# Shaping a minibinder against a fungal enoyl-CoA hydratase

The target is enoyl-CoA hydratase from Pezizomycotina.

Target sequence: MGLQPPAVDDVLVTFPTPQIMLVTINRAAAMNAITRPMHTQLDILWRWYDAQPSLRCALLTGTGRAFCAGADLKEWDDKNTKGIKSSGDDRDRGWKGSGFGGLSNRRSKKPIVGAVNGLCLGGGMEIALNLDMIIASEGAKFGLPEVKIGVVAIAGALPRLIRTVGRQRASEMALLGRMYTAKEMEAWGVVNKIVPAKEVLKEALKWAAEVSGNSPDSVIVTMAGLLGGWDGEDPVSSTNRVDEGIYRQLDGGENQKEGVKSFVEKRKPVYRDSKL

Starting binder: MSRYERVMEMLDNLLDKVEENPLDEEEIEEVIEEIQEIIELIDEMEDEESEEYIRILKNRLYVVIVLLIDQRQSN

Computed backbone of the complex, before any changes:
């Protein structure tokens, strides 16, 4: 393995296969809360991931009892109560463009599957609502409890929540600040599949392997199409933009030829790394 | 065992209580009393322990508090 990912504080980056990157938040003692430096470092990591032609799918999980319990509350508390300032902007939260953990506002080129092992709260929920698919532990709990502590989920979750579950369910979660089980989240369409706690990473890896067995060109173009809809673009205009743009780079290419040829020859396809 | 390790153990026990079982009013009041004790212990430690240890304890404490509020409002 010749991949050298950017370093991230308290995050393990491993490669279960040459095509799959596993990102593990490893700050279990702090409930996998994300610090200001970690946001920037994770943003760099996800940009690096998108730039690696050999990587086809990523997984995100936590250690211990949480997937991610949100922002490092001590850092926020010190800034607001002690008057400690890094700039003249009270909104200096350590994350910008791509959002919380570099993910909550990310416009992804390649997919990320969430293996939600436990508590998924606040900024962790904001991350989850912008992942492409979610496998959850039976014991995982989800929520946006920000209103209960006088703040707001402001890293991208609110518009994505309403798109995912509809207005009334989104209002219930966000305005009441309630916690929800994995079973409720599956019923609401946030979670794709629930498994026993010991099997979360194994099942998520199975799904990532399935994605990685498909043409990486097709996956990237499909992602662009899905994200157009996710961003609220007009469906006809969004479809035409993808067809007239990135799809042209796939059409007639070697992976498209391999896909058809391998099917006709009744063999497994061998796709080349994407040039997209 | 260090004070840090003792407070961590107290926080883990509270997390177990509030995550695994619905709590009645008496149990909620007992948890509130333990939270108050933990707050006092953390305050005593704040000038003596590393900021990273205090940060870790406070992050866990805030999770306990959020989960407890959810339990109380659901009753």
């Amino acid at each position: 393995m010749g991949l050298q990912p950017p370093a991230v504080d308290d995050v393990l980056v491993t490669f279960p296969t040459p095509q799959i990157m596993l990102v593990t938040i490893n700050r279990a003692a702090a409930m996998n809360a994300i610090t200001r430096p970690m946001h920037t470092q994770l943003d760099i990591l996800w940009r690096w991931y998108d730039a690696q032609p050999s990587l086809r799918c990523a997984l995100l999980t936590g250690t211990g009892r949480a997937f991610c319990a949100g922002a490092d509350l001590k850092e926020w508390d010190d800034k607001n109560t002690k008057g400690i300032k890094s700039s003249g902007d009270d909104r200096d939260r350590g994350w910008k463009g791509s959002g919380f953990g570099g993910l909550s506002n990310r416009r992804s080129k390649k997919p990320i599957v969430g293996a939600v092992n436990g508590l998924c709260l606040g900024g962790g929920m904001e991350i989850a609502l912008n992942l492409d698919m979610i496998i959850a532990s039976e014991g995982a709990k989800f929520g946006l409890p920000e209103v209960k502590i006088g703040v707001v989920a402001i890293a991208g979750a609110l518009p994505r929540l309403i798109r995912t579950v509809g207005r009334q369910r989104a209002s219930e979660m966000a305005l009441l600040g309630r916690m929800y089980t994995a079973k409720e989240m599956e019923a609401w369409g946030v979670v794709n599949k629930i498994v026993p706690a010991k099997e979360v990473l194994k099942e998520a890896l199975k799904w990532a392997a399935e994605v990685s067995g498909n043409s990486p060109d097709s996956v990237i173009v499909t992602m662009a199409g899905l994200l157009g809809g996710w961003d609220g673009e007009d469906p006809v205009s969004s479809t035409n933009r993808v067809d007239e743009g990135i799809y042209r780079q796939l059409d007639g290419g070697e992976n498209q030829k391999e896909g058809v040829k391998s099917f006709v020859e009744k063999r497994k396809p061998v796709y080349r790394d994407s040039k997209l | 065992m260090s004070r840090y390790e003792r407070v961590m153990e107290m926080l883990d026990n509270l997390l177990d209580k509030v995550e695994e079982n619905p709590l009645d009013e008496e149990e909620i009041e007992e948890v509130i009393e333990e939270i108050q004790e933990i707050i006092e212990l953390i305050d005593e430690m704040e000038d003596e322990e590393s900021e990273e240890y205090i940060r870790i304890l406070k992050n866990r404490l805030y999770v306990v508090i959020v989960l407890l509020i959810d339990q109380r409002q659901s009753n």

Every structure and binding outcome described here is a computational prediction rather than a measurement.

## The middle of helix 3 and neighbouring helix 1

Trial 1. What does R60N, in the binder's helix 3, do to the starting design?

Result: Computed binding goes down. Binder R60 hydrogen-bonds to the backbone of target A28 and A29 and rests against A29 and M31. The shorter asparagine keeps only the bond to A29, and binder D12 loses its salt bridge with target R65. Arginine's reach apparently outweighs the cost of lying near the equally positive R65. The starting design remains the reference, the best design so far, on which each trial builds.

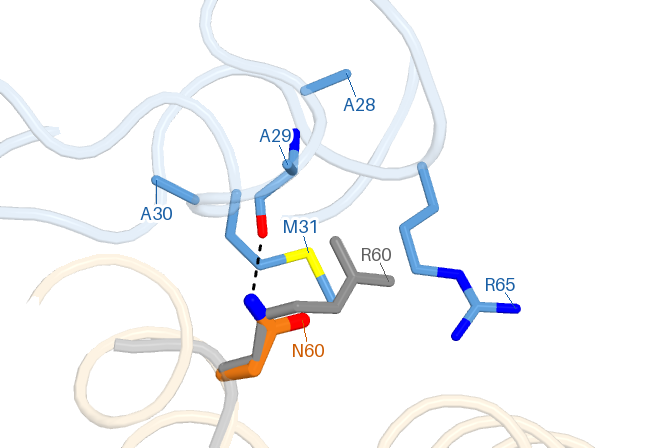
R60N beside target A28, A29, M31 and R65, with the old side chain gray, the new one orange and target residues blue. Each close-up shows one of several predicted models, with close polar atoms joined by dashes; only those that persist from model to model count as bonds in the text.

Trial 2. How does E19L+N59I, in helices 1 and 3, fare?

Result: The pair is predicted to be advantageous and enters the reference. Binder position 19 gives up a salt bridge with target R65 and only grazes the surface. Position 59 trades hydrogen bonds to target D72 and the L73 backbone for packing against A30, A33 and L73. That nonpolar patch plausibly suits isoleucine, although neither swap is tested alone.

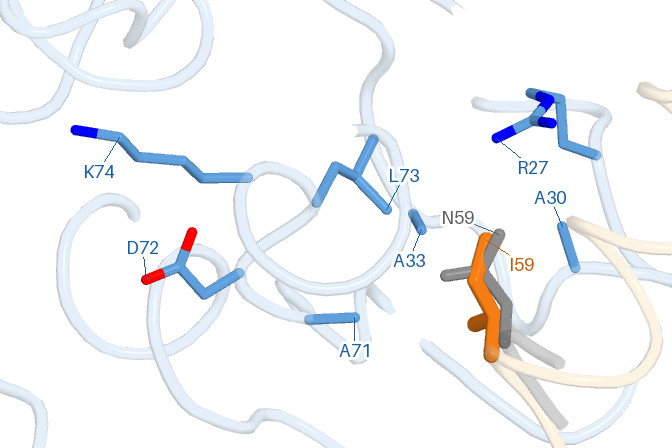
N59I among target A30, A33, D72 and L73.

Trial 3. What happens when L67F puts an aromatic ring on helix 3?

Result: Computed binding goes up, and the reference takes on F67. The leucine contacts only target M179, whereas phenylalanine also reaches L119, L121 and K141. The ring probably fills this largely hydrophobic patch better, enough to offset a lost hydrogen bond between binder D70 and the target's M179 backbone.

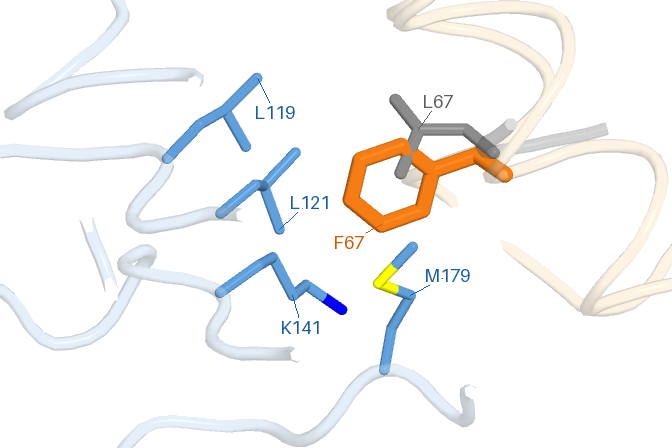
L67F with target L119, L121, K141 and M179.

Trial 4. What follows from R60I+D70Y, which removes two charges from helix 3?

Result: The pair is predicted to be severely damaging and is dropped. In the reference, binder R60 bonds to the backbone of target A28 and A29, while binder D70 forms a salt bridge with target K148. Neither new side chain can do the same job. That may explain the loss, but the variant cannot be placed reliably, so its contacts are unknown.

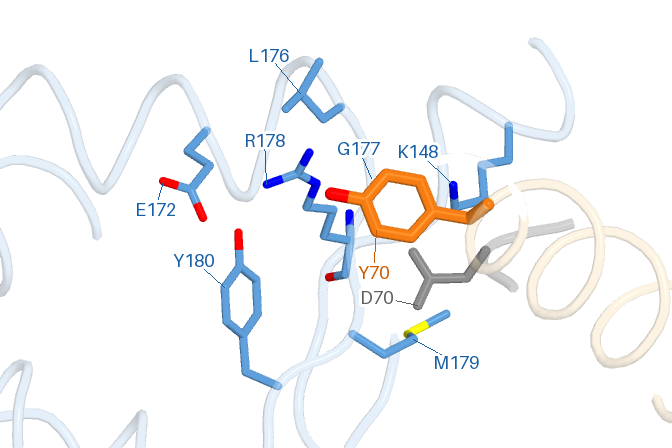
D70Y, overlaid on the reference pose, near target K148, R178 and M179.

Trial 5. How do two aromatic swaps on helix 1, D12Y+L15F, affect the design?

Result: Computed binding goes down, so the reference stands. Binder F15 extends its packing from target R65 to M31 and L119, but Y12 only brushes R65, where D12 makes a salt bridge and a hydrogen bond. The extra packing may fail to repay those polar interactions, though the two effects cannot be separated.

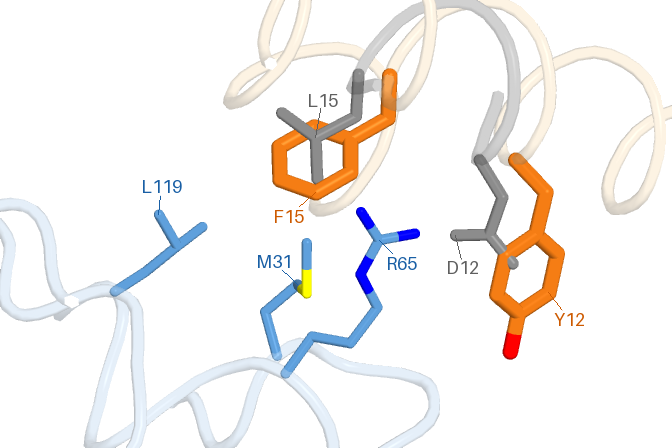
D12Y+L15F beside target M31, R65 and L119.

Trial 6. What does I56V+R60L do in the middle of helix 3?

Result: Computed binding goes down sharply, and neither swap is kept. Binder V56 still lies against target A29 and A30. Binder L60 retains contact with target M31 but loses the backbone hydrogen bonds to A28 and A29. Taken with trial 1, this suggests that position 60 needs hydrogen-bond donors as well as packing, though valine may share the blame.

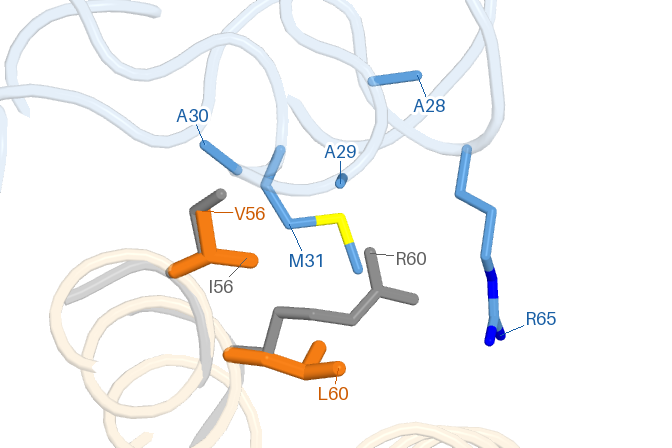
I56V+R60L with target A28, A29, A30, M31 and R65.

## Along helix 3, from target D72 to target M179

Trial 7. What is the effect of a small polar residue on helix 3, V66S?

Result: The swap is predicted to be damaging and is set aside. Binder V66 sits against target P145 and M179, while serine makes only glancing contact with M179. Nearby, binder D70 regains its bond to the M179 backbone but loses packing with target K148 and R178. The proline and methionine seem to prefer a nonpolar partner.

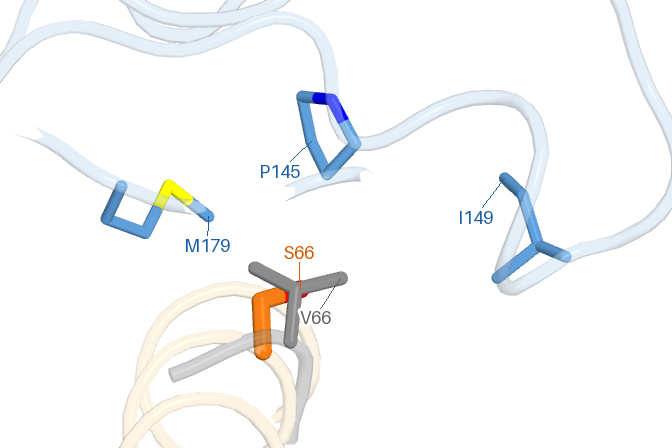
V66S near target P145, I149 and M179.

Trial 8. What comes of M1P+Y4F+R55N+I69M, spread over the binder's N-terminal end and helix 3?

Result: The set is predicted to be tolerated, with no clear gain, so the reference stays. Binder P1 and F4 make no lasting target contact, and M69 rests on target K148 as isoleucine does. Binder N55 replaces a salt bridge to target D72 with hydrogen bonds to D72 and the K74 backbone, possibly an even exchange.

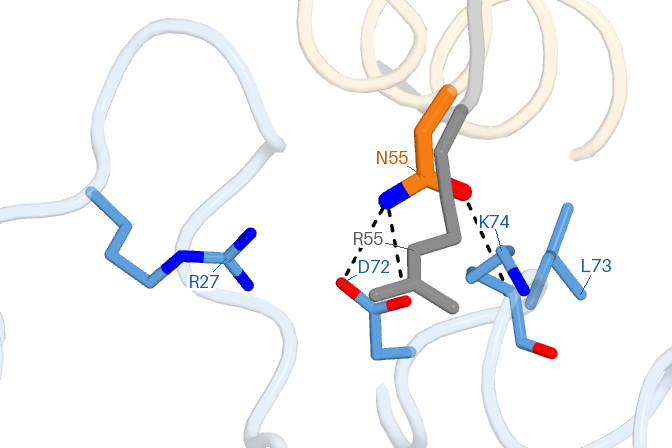
R55N beside target R27, D72, L73 and K74.

Trial 9. How does the design respond to D12L+Y62F+V63M+D70R, on helices 1 and 3?

Result: Computed binding goes down steeply, and the set is discarded. No trustworthy pose emerges. In the reference, binder Y62 contacts target I149, and binder V63 only skims the surface. The other two swaps remove the acidic partners of target R65 and K148, and binder R70 would bring positive charge near target K148 and R178. Charge mismatch is a reasonable guess, but no swap is isolated.

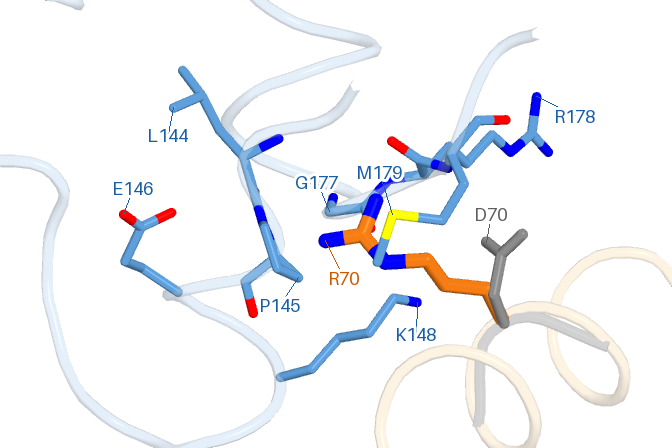
D70R, overlaid on the reference pose, near target K148, R178 and M179.

Trial 10. What does R55H do by itself, early in helix 3?

Result: Computed binding is essentially unchanged, and the reference keeps R55. Histidine exchanges the salt bridge with target D72 for hydrogen bonds to D72 and the K74 backbone, and lies along D72, L73 and K74. Binder K58 gains a salt bridge with target D77, while binder I59 loses some packing. Position 55 appears to accept several polar side chains.

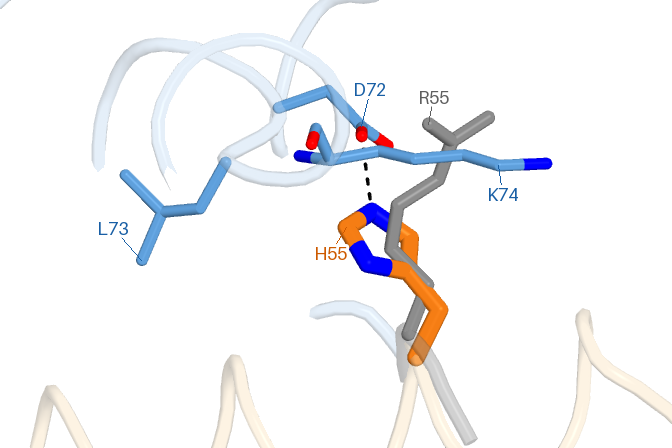
R55H with target D72, L73 and K74.

Trial 11. And what about histidine farther along that helix, D70H?

Result: This single swap is predicted to be highly damaging, so D70 stays. Histidine still touches target M179 but loses the K148 salt bridge and the packing against K148 and R178. An acid probably suits these positive neighbours, which also fits the large losses in the sets containing D70Y and D70R.

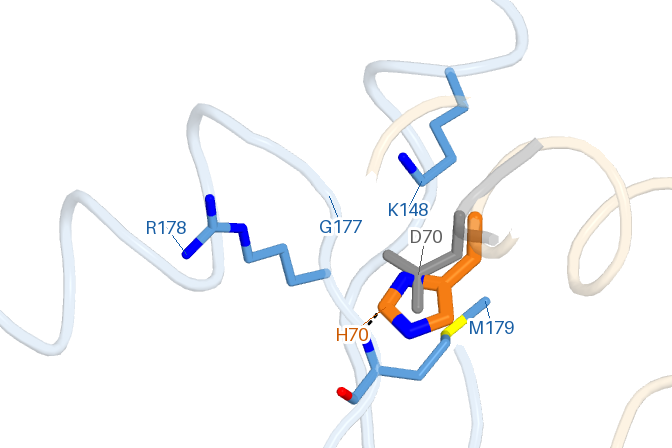
D70H beside target K148, G177, R178 and M179.

## The packing face and its margins

Trial 12. What happens with L15K+R55K+F67M+Q73R, across helices 1 and 3?

Result: Computed binding goes down a long way, leaving the reference in place. The variant has no dependable pose, so any explanation is tentative. Binder L15 normally leans on target R65, and binder Q73 hydrogen-bonds to target K148, so both swaps could set like charges together. F67M also removes the ring that reaches target L119 and L121, whereas R55K preserves the charge facing target D72.

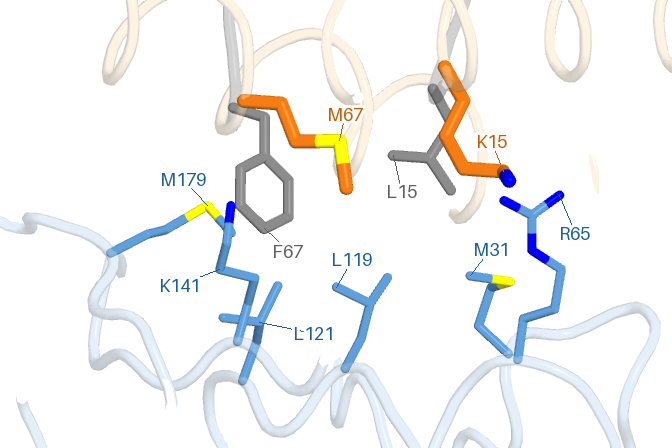
L15K+F67M with target M31, R65, L119, L121, K141 and M179.

Trial 13. What does shortening side chains on helices 1 and 3, L15A+I56V, bring?

Result: The pair is predicted to be damaging and is not carried forward. Binder A15 scarcely reaches target R65, while binder V56 keeps its contacts with target A29 and A30. Lost packing at position 15 is the more visible explanation, but a cost from valine cannot be excluded.

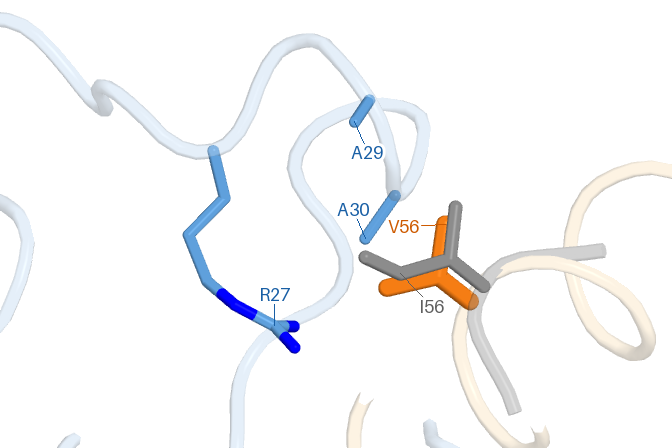
I56V near target R27, A29 and A30.

Trial 14. How does V18L+I38V+R55N+S74R, involving all three helices, turn out?

Result: Computed binding goes up, and all four swaps join the reference. Binder positions 18 and 38 have no stable target contact before or after, and N55 again trades a salt bridge for hydrogen bonds to target D72 and K74. Unlike serine, binder R74 reaches the target, bonding to the M179 backbone and lying against R178 despite their like charges. Since the earlier set with R55N is neutral, S74R is a plausible contributor, but no trial isolates it.

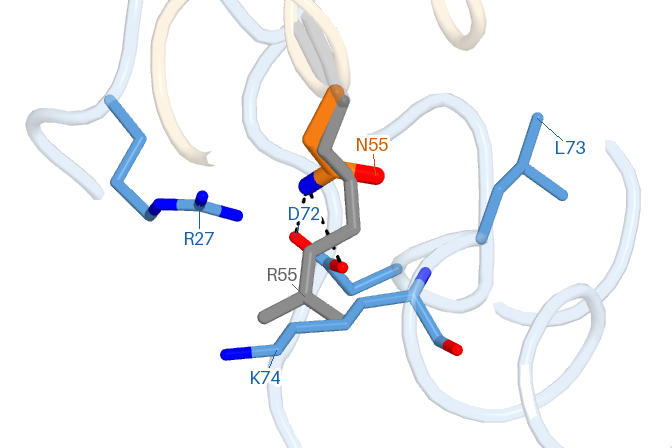
R55N among target R27, D72, L73 and K74.

Trial 15. What does reversing a charge on helix 2, D43K, do?

Result: The swap is predicted to be tolerated but does not displace the reference. Neither side chain holds a contact with the target, which probably explains the indifference.

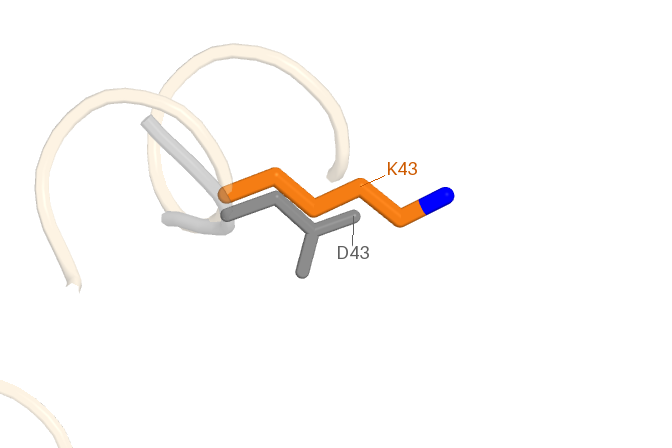
D43K, with no target residue close enough to draw.

Trial 16. What about E20A+N75Q, on helix 1 and the binder's tail?

Result: Computed binding stays about level, and the reference is unchanged. Neither position engages the target consistently before or after, so there seems to be little to gain or lose.

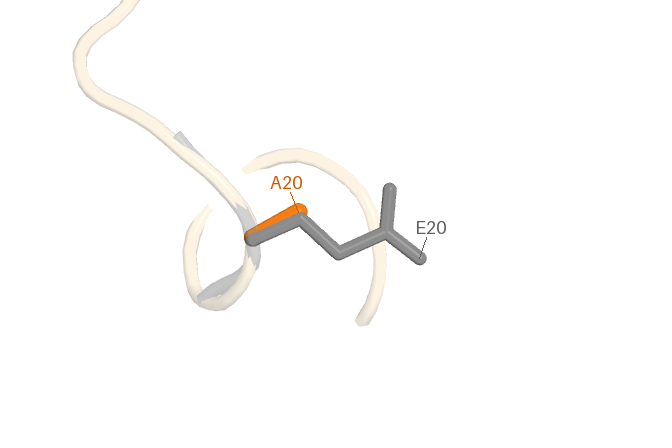
E20A, with no target residue near enough to show.

## The interface as a whole

The best design is that of trial 14, carrying V18L+E19L+I38V+R55N+N59I+L67F+S74R. Its computed binding is far better than the starting design's, and its interface is predicted with confidence.

Final binder: MSRYERVMEMLDNLLDKLLENPLDEEEIEEVIEEIQEVIELIDEMEDEESEEYINILKIRLYVVIVFLIDQRQRN

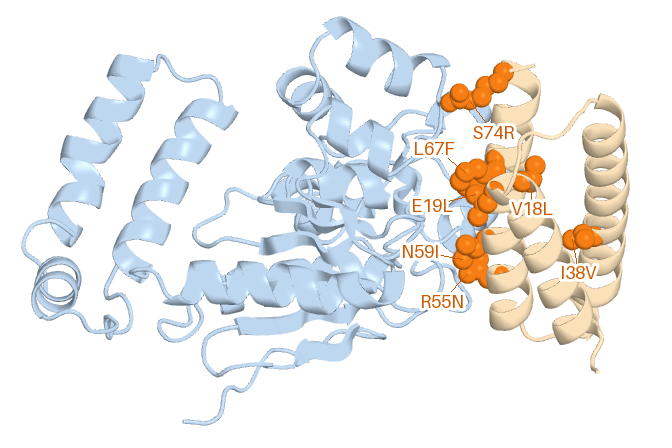
The final complex, with the target pale blue, the binder pale orange and side chains that differ from the start as orange spheres.

The predictions favor a nonpolar face on binder helix 3: an aromatic ring at 67 against target L119, L121 and M179, valine at 66 against target P145, and probably isoleucines at 56 and 59 over the target's alanine-rich loop. They also favor two polar anchors on the binder, R60 for the backbone of target A28 and A29, and D70 for target K148.

On helix 1, binder D12, D16 and L15 meet target R65 with negative charge and packing. Binder position 55 accepts several polar partners for target D72, and arginine at binder position 74 may help by reaching the target's M179 backbone. The predictions argue against replacing binder R60 with shorter or nonpolar residues, removing the acid at 70, or making 66 small and polar. Less certainly, they also disfavor losing the acid at 12 or trimming the leucine at 15.